# Minibinder variants against a proteasome assembly chaperone family protein

The target is a proteasome assembly chaperone family protein from Candidatus Diapherotrites, possibly a single domain of it.

Target sequence: MAENKDEMVSFVDKHCPNLSGYTLIEGFPGMGLVGTIGAKYLTEKLDFKEVGCIEARVFVPIIRIHDGLPVHPSRIYINQKKKLVLLISEQIIPQLFVEKFAKEVVSWIKRKKIKRVISLSGIRAVPSKEGKEVIYGIASDNASKKTLKDFKVQLINEGITSGVTALIMLGLKDNKIEAFSLMGNVQIAADYNAASAILVKLSEILNLGLDVAPLKKEAKETEKALLEHLKQMKKTQEETTKIESDRTPMYT

Starting binder sequence: MSSKEEEREYFYLIALFMILLDIRAIARFLKNNKNASEETLEAARRELNFLRYLLVTLKGTSFPEFVKKVEKELEKVEKLLDEVIEENKKKKS

Modelled complex:
Amino acid sequence: MAENKDEMVSFVDKHCPNLSGYTLIEGFPGMGLVGTIGAKYLTEKLDFKEVGCIEARVFVPIIRIHDGLPVHPSRIYINQKKKLVLLISEQIIPQLFVEKFAKEVVSWIKRKKIKRVISLSGIRAVPSKEGKEVIYGIASDNASKKTLKDFKVQLINEGITSGVTALIMLGLKDNKIEAFSLMGNVQIAADYNAASAILVKLSEILNLGLDVAPLKKEAKETEKALLEHLKQMKKTQEETTKIESDRTPMYT
Amino acid sequence: MSSKEEEREYFYLIALFMILLDIRAIARFLKNNKNASEETLEAARRELNFLRYLLVTLKGTSFPEFVKKVEKELEKVEKLLDEVIEENKKKKS
Repeated sequence: MAENKDEMVSFVDKHCPNLSGYTLIEGFPGMGLVGTIGAKYLTEKLDFKEVGCIEARVFVPIIRIHDGLPVHPSRIYINQKKKLVLLISEQIIPQLFVEKFAKEVVSWIKRKKIKRVISLSGIRAVPSKEGKEVIYGIASDNASKKTLKDFKVQLINEGITSGVTALIMLGLKDNKIEAFSLMGNVQIAADYNAASAILVKLSEILNLGLDVAPLKKEAKETEKALLEHLKQMKKTQEETTKIESDRTPMYT
Repeated sequence: MSSKEEEREYFYLIALFMILLDIRAIARFLKNNKNASEETLEAARRELNFLRYLLVTLKGTSFPEFVKKVEKELEKVEKLLDEVIEENKKKKS
């Protein structure tokens, strides 16, 4: 019998306590890796304990080694004092399984009776001075819309969104679970500055007292590397323009 | 390479995979929706332009061959979008 089991995604959560009344913070890979970077930073700076993982048979075959041991790419953490649960993934969900993965996450949220979900993600940057500082958001309900407005997060009233975080948000709306996203404005592919910006906002909303100075230091190092790369591209462009102005038409 | 630098390079590799998957998703959309509205095709153009910008920020990393692969795929999808836009203009006349 060729049974293609639908348990391609499972939660390993035997040591996970009662999550009724908890707020879930989720950080899955997406635009600028903002969610993953932000969630990882939270696990390092707040009193979070790892209590489980998410197993998926279709993860990209890339894992991190830390202290000589492989790190499970998708992990579950709790902070009982603050009633926070955190889901992080360092790995991409293949497109074929994005819908199923999102459904399993929503199902797990329901089983654990989680009160509210906050998604950490990134959004496509619009080149502007104002766009760099703005935190955007999507809400599943009117109460969440009010929360975003109260904390000066710019609501996305009309638009298109996609990916695992978008499908989770849709599933939470359909199940009448309070949820919103914090979306950092992405300038580079792994954007520590955007992650820092959404964590400042998250800290305000949840009263976390979070210090983001170390993450801003990472952002500055990333910007330095980018500026150096752009300088080299400008130098190459100038050399190419000089060659073309020597009356040699180039078809590329 | 320091532990911080290795972590950063790991995230760069994951970002390259994310960009590639997004490019392929746009390609699938275009192939399945050749009659898409002008507004939708303009949104696809904006997404491809942004993905190209992000890819530029990853040049000079430890993954030059992977960057080249992603760049080739992006170019193919940009050409596909051009073809879809042109075919839609012919249908309007």

All structures and outcomes here come from a model's predictions, and no binding was measured.

## Lys4→Glu + Ile14→Val

In the binder's first helix, Lys4 forms a salt bridge with target Glu218, and Ile14 rests against target Leu33 and Ile92. What follows from reversing the charge and shortening the hydrophobic side chain?

The variant is inferior by the score, so the starting design remains the template, the best design so far. The binder cannot be placed reliably. Charge repulsion or an underfilled hydrophobic patch could be responsible.

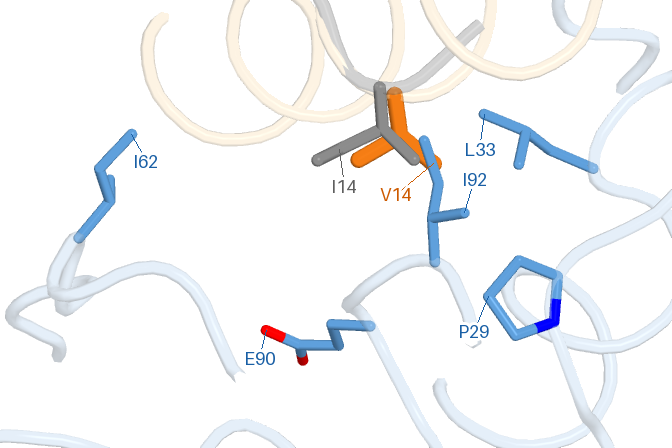
Binder Ile14→Val near target Leu33, Ile62 and Ile92, with the old side chain gray, the new one orange and target residues blue. These views use one predicted model apiece and draw its polar contacts as dashes; some don't hold up in repeat predictions, and the text doesn't count them.

## Ala15→Trp + Leu54→Ile + Val56→His

Binder Ala15 meets target Ala189. In the second helix, Leu54 lies against target Ile188 and Ala189, while Val56 grazes target His229. How do these replacements fare?

The modelled interaction gets much weaker, and the template stands. The binder's position becomes uncertain. Tryptophan may be too bulky for alanine's space, though the other changes could contribute.

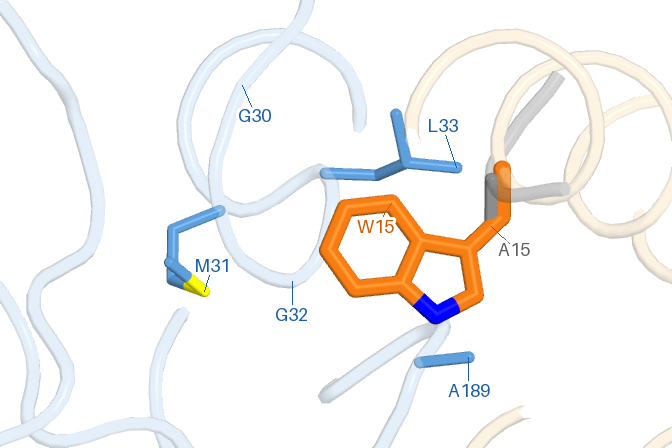
Binder Ala15→Trp beside target Gly30, Leu33 and Ala189.

## Leu16→Ala + Phe17→Lys + Asp22→Glu

Binder Leu16 has no lasting contact with the target, Phe17 covers target Val60, Ile62 and Ile92, and Asp22 brushes target Gln95. What happens when all three change?

The combination is predicted to be advantageous and becomes the template. Lys17 retains only target Ile92, and neither Ala16 nor Glu22 engages the target steadily. Binder Leu13 leaves target Ile62, but binder Glu7 gains a salt bridge to target Arg64, and binder Tyr10 and Ile14 reach target Glu90 through a hydrogen bond and packing, respectively. The helix may settle more favorably, though no single change can be credited.

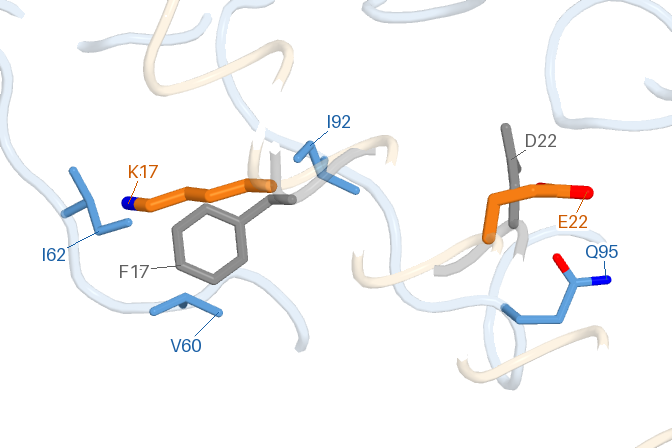
Binder Phe17→Lys + Asp22→Glu with target Val60, Ile62, Ile92 and Gln95.

## Arg8→Lys + Ile14→Met + Ala15→Arg

Binder Arg8 touches target Tyr192 and Thr222 and pairs with target Glu218 and Glu221. Ile14 contacts target Leu33, Glu90 and Ile92, and Ala15 faces target Ala189. What does this set of replacements do?

By the score it is far inferior, and it is dropped. No dependable arrangement of the complex emerges. Crowding by the long, charged Arg15 is one plausible cause among the three changes.

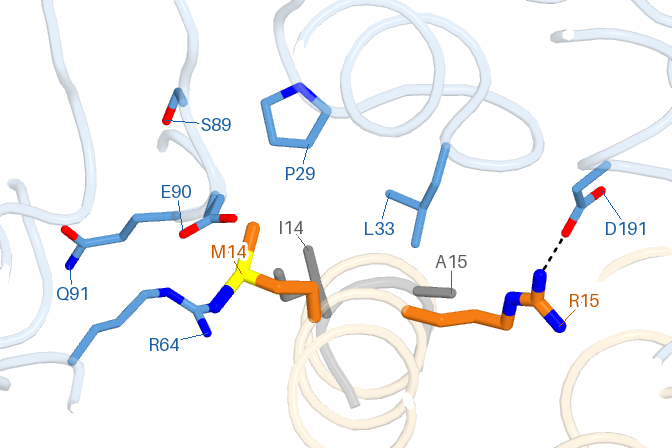
Binder Ile14→Met + Ala15→Arg among target Leu33, Glu90, Gln91 and Asp191.

## Phe11→Tyr

The ring of binder Phe11 sits against target Leu33, Thr36, Ile37 and Lys40. What difference does a hydroxyl group make?

The modelled interaction gets stronger, and Tyr11 enters the template. It keeps target Leu33, Thr36 and Ile37, gives up Lys40, and now touches and hydrogen-bonds to target Glu90. Tyrosine probably suits this site because it offers a ring to the hydrophobic surface and a donor to the adjacent acid.

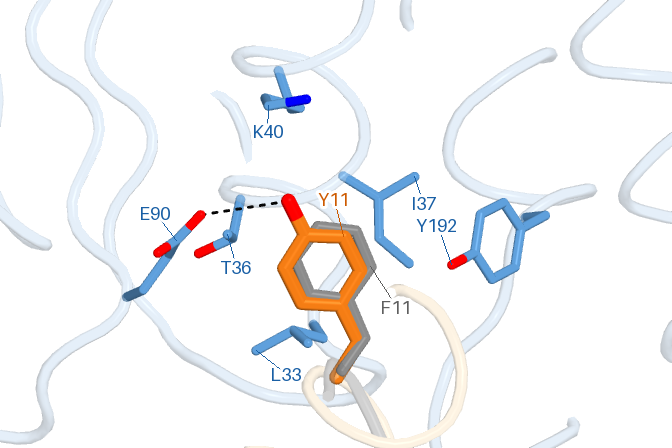
Binder Phe11→Tyr with target Leu33, Thr36, Ile37, Lys40 and Glu90.

## Ala15→Leu + Lys17→Tyr

Binder Ala15 adjoins target Ala189, and Lys17 leans on target Ile92. How does the design respond to leucine and tyrosine here?

The pair is predicted to be very damaging and is discarded. The model finds no trustworthy placement for the binder. Tryptophan, arginine and leucine at position 15 have each accompanied a large setback, suggesting a tight space, although none is tested alone.

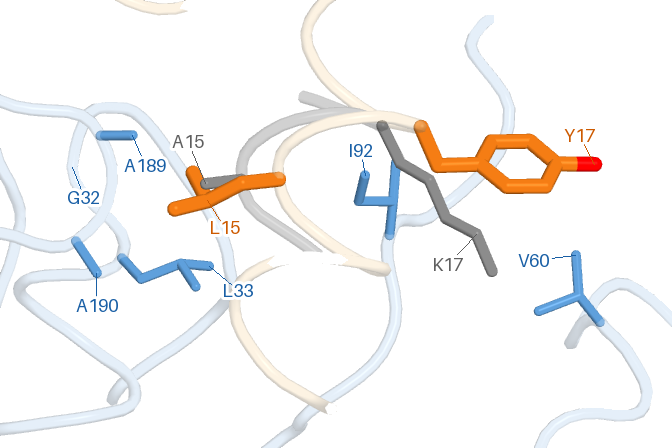
Binder Ala15→Leu + Lys17→Tyr near target Leu33, Val60, Ile92 and Ala189.

## Leu58→Trp

Late in the second helix, binder Leu58 contacts target Ala189. What comes of a large aromatic ring in its place?

This variant is inferior by the score, so leucine stays. Trp58 makes no consistent target contact here, and the distant salt bridge from binder Lys4 to target Glu218 disappears. The rigid ring may fit this spot less readily than leucine does.

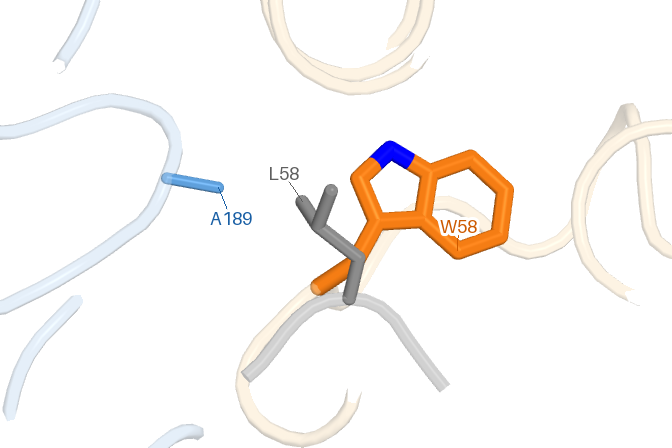
Binder Leu58→Trp with target Ala189.

## Tyr11→Phe + Met18→Gln + Glu47→Asn

Binder Tyr11 hydrogen-bonds to target Glu90, Met18 lies across target Pro29, Gly30 and Ile92, and Glu47 forms a salt bridge with target Arg124. What is the effect of changing them together?

The modelled interaction gets weaker, leaving the template as it is. Phe11 still packs but cannot make the hydrogen bond, Gln18 keeps only target Gly30, and Asn47 holds target Arg124 by a hydrogen bond instead of a charge pair. Any of these losses could matter.

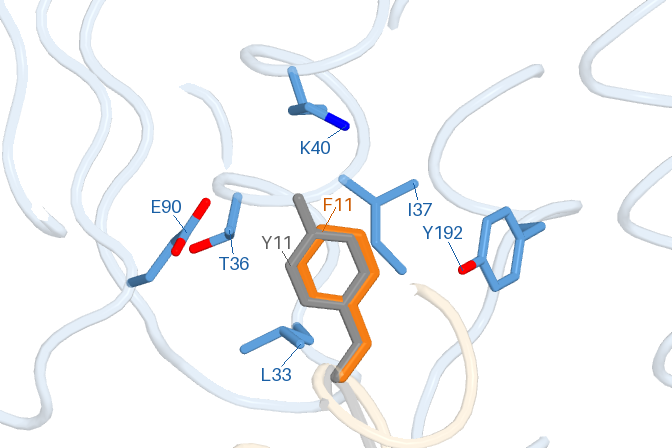
Binder Tyr11→Phe beside target Leu33, Thr36, Ile37, Lys40 and Glu90.

## Ile14→Leu + Ile19→Met

Binder Ile14 nestles against target Leu33, Glu90 and Ile92, while Ile19 only skims target Ala189. How do two swaps between hydrophobic residues turn out?

The result is superior by the score, and both changes join the template. Leu14 adds target Gln91 to the existing contacts, while Met19 remains marginal. Binder Tyr10 now hydrogen-bonds to the backbone of target Glu90. The salt bridges from binder Lys4 to target Glu218 and binder Glu7 to target Arg64 are lost, so neither seems essential. Leucine's different branching may improve the fit, but its effect is not isolated.

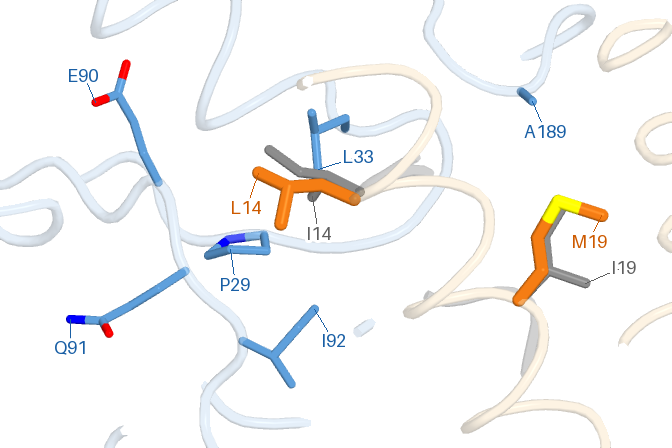
Binder Ile14→Leu + Ile19→Met with target Leu33, Glu90, Gln91, Ile92 and Ala189.

## Phe50→Ile

In the second helix, binder Phe50 spans target Met31, Arg124 and Val186. What happens with isoleucine there?

The change is predicted to be damaging and is not kept. Ile50 touches only target Arg124. The broad ring appears to reach hydrophobic neighbors that a shorter, branched side chain misses.

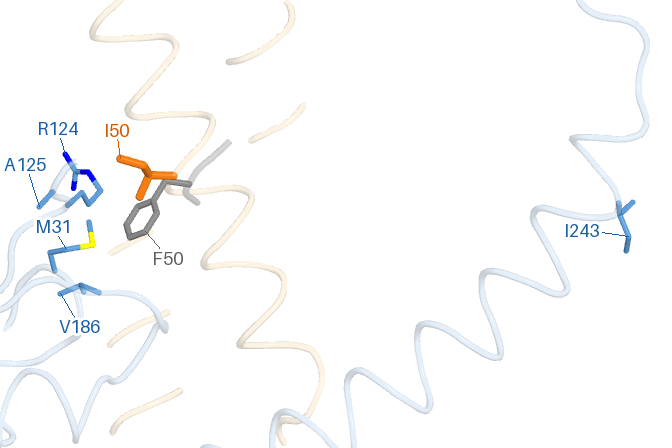
Binder Phe50→Ile near target Met31, Arg124 and Val186.

## Tyr11→Phe + Arg46→Asp

Binder Tyr11 donates its hydrogen bond to target Glu90, and Arg46 sits near the similarly charged target Arg124. What results from removing the hydroxyl and reversing that charge?

The variant proves inferior by the score, and the template is unchanged. Asp46 ends the like-charge pairing but hardly reaches target Arg124, while Phe11 loses the hydrogen bond. Any electrostatic relief seems too small to compensate.

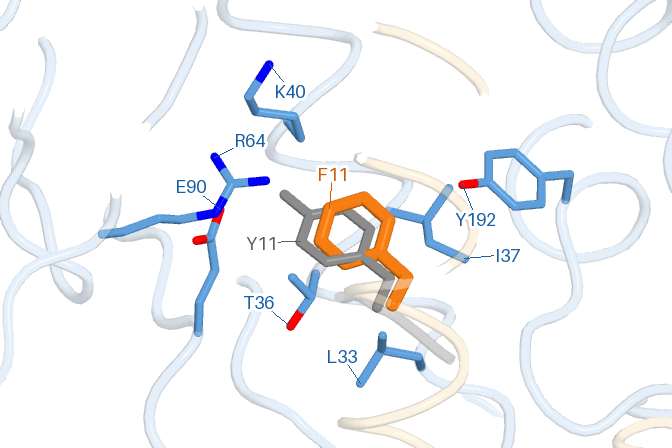
Binder Tyr11→Phe among target Leu33, Ile37, Lys40, Arg64 and Glu90.

## Tyr11→Phe + Met18→Gln + Ala43→Leu

Binder Tyr11 links to target Glu90 beside Leu33, Thr36, Ile37 and Lys40. Met18 covers target Pro29, Gly30 and Ile92, and Ala43 has no regular target partner. Where does this combination lead?

It leads to a much weaker modelled interaction and is set aside. Phe11 loses the hydrogen bond along with target Thr36 and Lys40, and Gln18 loses target Ile92. Leu43 gains no partner. Poorer hydrophobic packing may add to the cost of the missing hydroxyl.

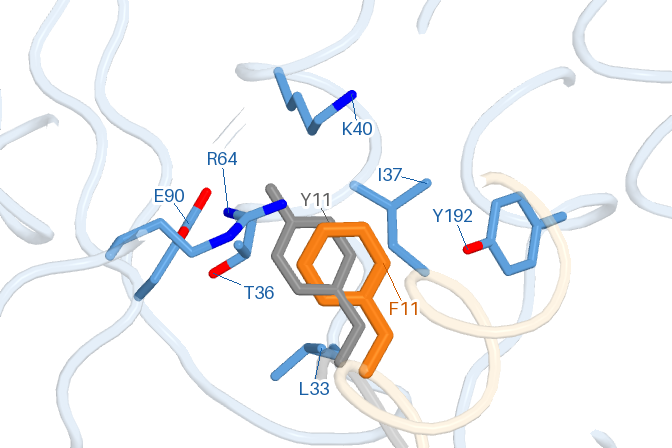
Binder Tyr11→Phe with target Leu33, Thr36, Ile37, Lys40 and Glu90.

## Lys4→Ser + Leu58→Gln + Lys59→Asn

Binder Lys4 now pairs with target Glu44, close to the positive target Lys40. Leu58 touches target Ala189, and Lys59, in a loop, rests on target His229. How do neutral polar replacements perform?

Together they are predicted to be damaging, and none is carried forward. Ser4 disengages, while Gln58 and Asn59 keep the same partners. Binder Arg8 also stops packing against target Glu218, and binder Ala15 against target Ala190. The lost salt bridge or a less hydrophobic position 58 might explain the decline.

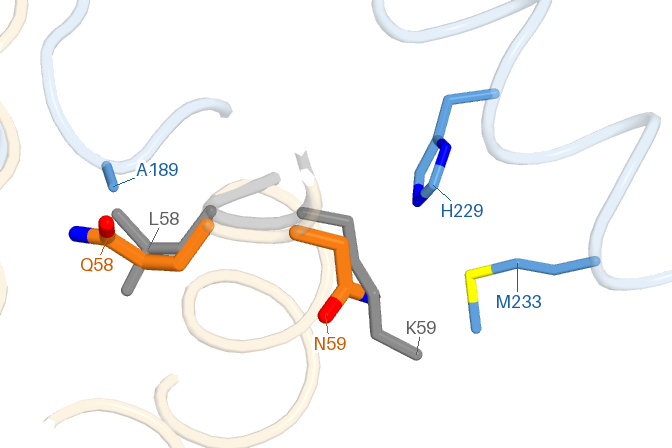
Binder Leu58→Gln + Lys59→Asn near target Ala189, His229 and Met233.

## Tyr11→Phe

Binder Tyr11 contacts target Leu33, Thr36, Ile37, Lys40 and Glu90, hydrogen-bonding to the last. What does deleting only its hydroxyl do in this template?

The modelled interaction gets weaker, so tyrosine is retained. Phe11 touches the same residues without the hydrogen bond. Binder Lys4 loses its salt bridge to target Glu44, while binder Glu7 regains one to target Arg64. This isolated reversal supports the hydroxyl's value, probably through its bond to target Glu90.

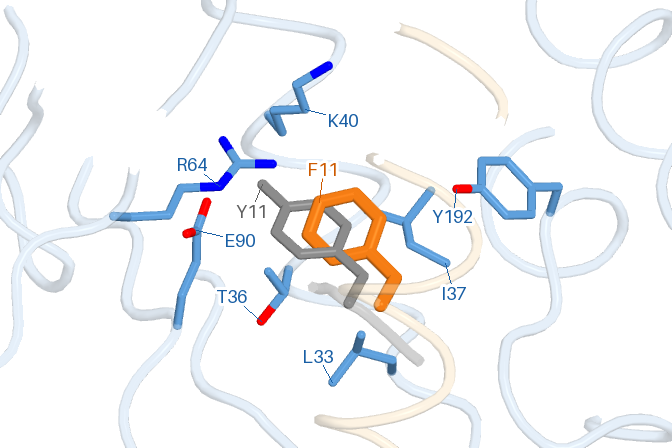
Binder Tyr11→Phe next to target Leu33, Thr36, Ile37, Arg64 and Glu90.

## Tyr11→Phe + Thr57→Asp

Binder Tyr11 bonds to target Glu90. Thr57 lies against target Ile188 and Leu226 and hydrogen-bonds to the backbone of target Ala189. What if both are replaced?

The variant is far inferior by the score and is not adopted. Phe11 leaves target Thr36, Lys40 and Glu90 and picks up target Tyr192. Asp57 keeps only target Ile188, losing the backbone bond. The decline exceeds that of Tyr11→Phe alone, suggesting that a carboxylate is poorly suited to threonine's hydrophobic surroundings.

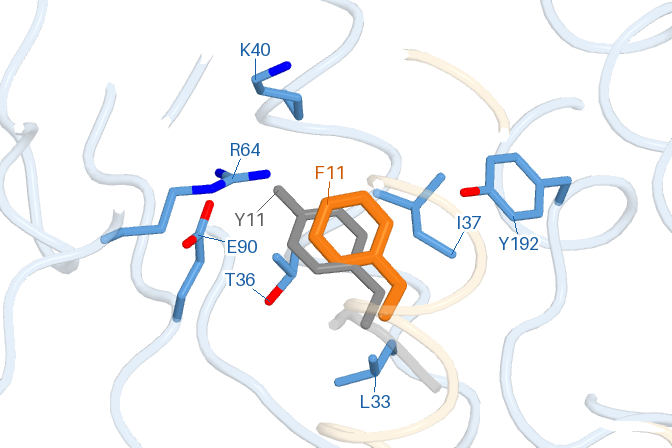
Binder Tyr11→Phe with target Leu33, Ile37, Glu90 and Tyr192.

## Glu47→Asn + Phe50→Pro + Leu58→Trp

Binder Glu47 pairs with target Arg124, Phe50 contacts target Met31, Arg124 and Val186, and Leu58 meets target Ala189. How does the second helix take these changes?

They are predicted to be severely damaging, and the template holds. Asn47 lets go of the target, Pro50 keeps only target Arg124, and binder Tyr53 loses target Gln187. Trp58 does touch target Ala189 this time. Besides removing the ring, proline may distort the helix because it lacks a backbone hydrogen-bond donor.

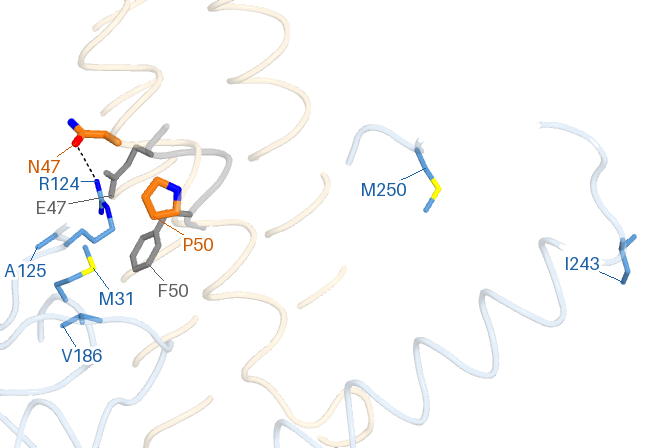
Binder Glu47→Asn + Phe50→Pro near target Met31, Arg124 and Val186.

## Lys92→Asn

Binder Lys92, at the end of the third helix, makes no persistent target contact. What does asparagine do there?

The change is predicted to be tolerated, with essentially the same score, and the template keeps lysine. Asn92 also stays clear of the target, which likely explains the indifference.

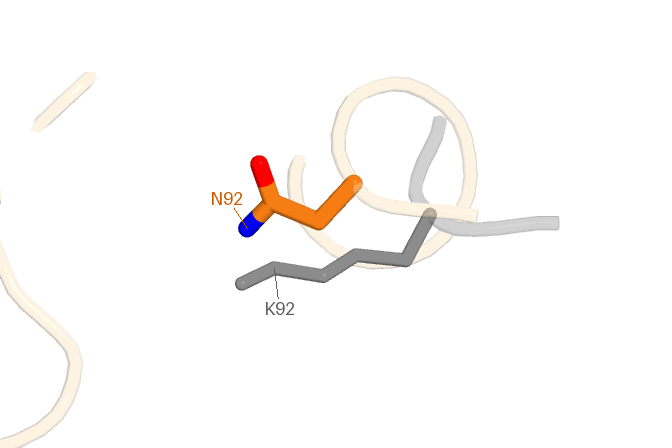
Binder Lys92→Asn, with no target residue near enough to be drawn.

## The resulting design

The best design carries Phe11→Tyr + Ile14→Leu + Leu16→Ala + Phe17→Lys + Ile19→Met + Asp22→Glu, all in the first helix. It is far superior to the start by the score, and its interface is predicted with confidence.

Final binder sequence: MSSKEEEREYYYLLAAKMMLLEIRAIARFLKNNKNASEETLEAARRELNFLRYLLVTLKGTSFPEFVKKVEKELEKVEKLLDEVIEENKKKKS

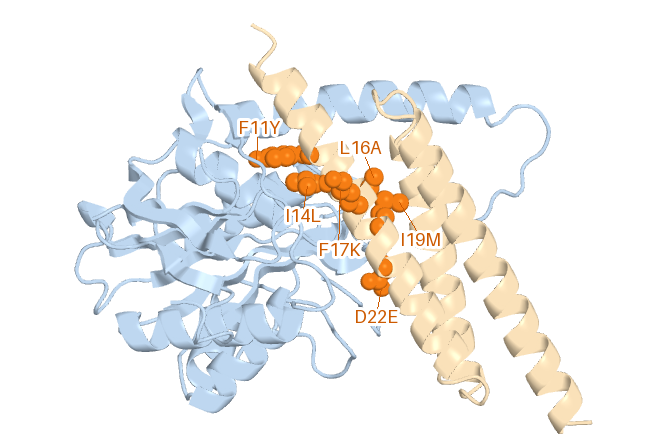
The whole final complex, with the target pale blue, the binder pale orange and side chains that differ from the start as orange spheres.

## What does this target want from a binder?

On the binder's first helix, the predictions most clearly favor tyrosine at position 11, with its ring against target Leu33, Thr36 and Ile37 and its hydroxyl bonded to target Glu90. With less direct evidence, they favor leucine at 14 beside target Gln91 and Ile92, a small residue at 15 facing target Ala189, and hydrophobic methionine at 18 over target Pro29, Gly30 and Ile92. Binder Arg8, Tyr10 and Tyr12 also hold target Glu218, Glu90 and Ala190, respectively, in the model, though none is tested alone.

On the second helix, the predictions favor an aromatic ring at 50 for target Met31, Arg124 and Val186, threonine at 57 for the backbone of target Ala189, and leucine at 58. Glu47 and Leu54 appear worth keeping for target Arg124 and Ile188, respectively.

The predictions argue against bulk at binder position 15, tryptophan at 58, aspartate at 57, and giving up the ring at 50 or the hydroxyl at 11. The salt bridges of binder Lys4 and Glu7 shift between variants and seem a poorer guide than close packing combined with well-placed hydrogen bonds.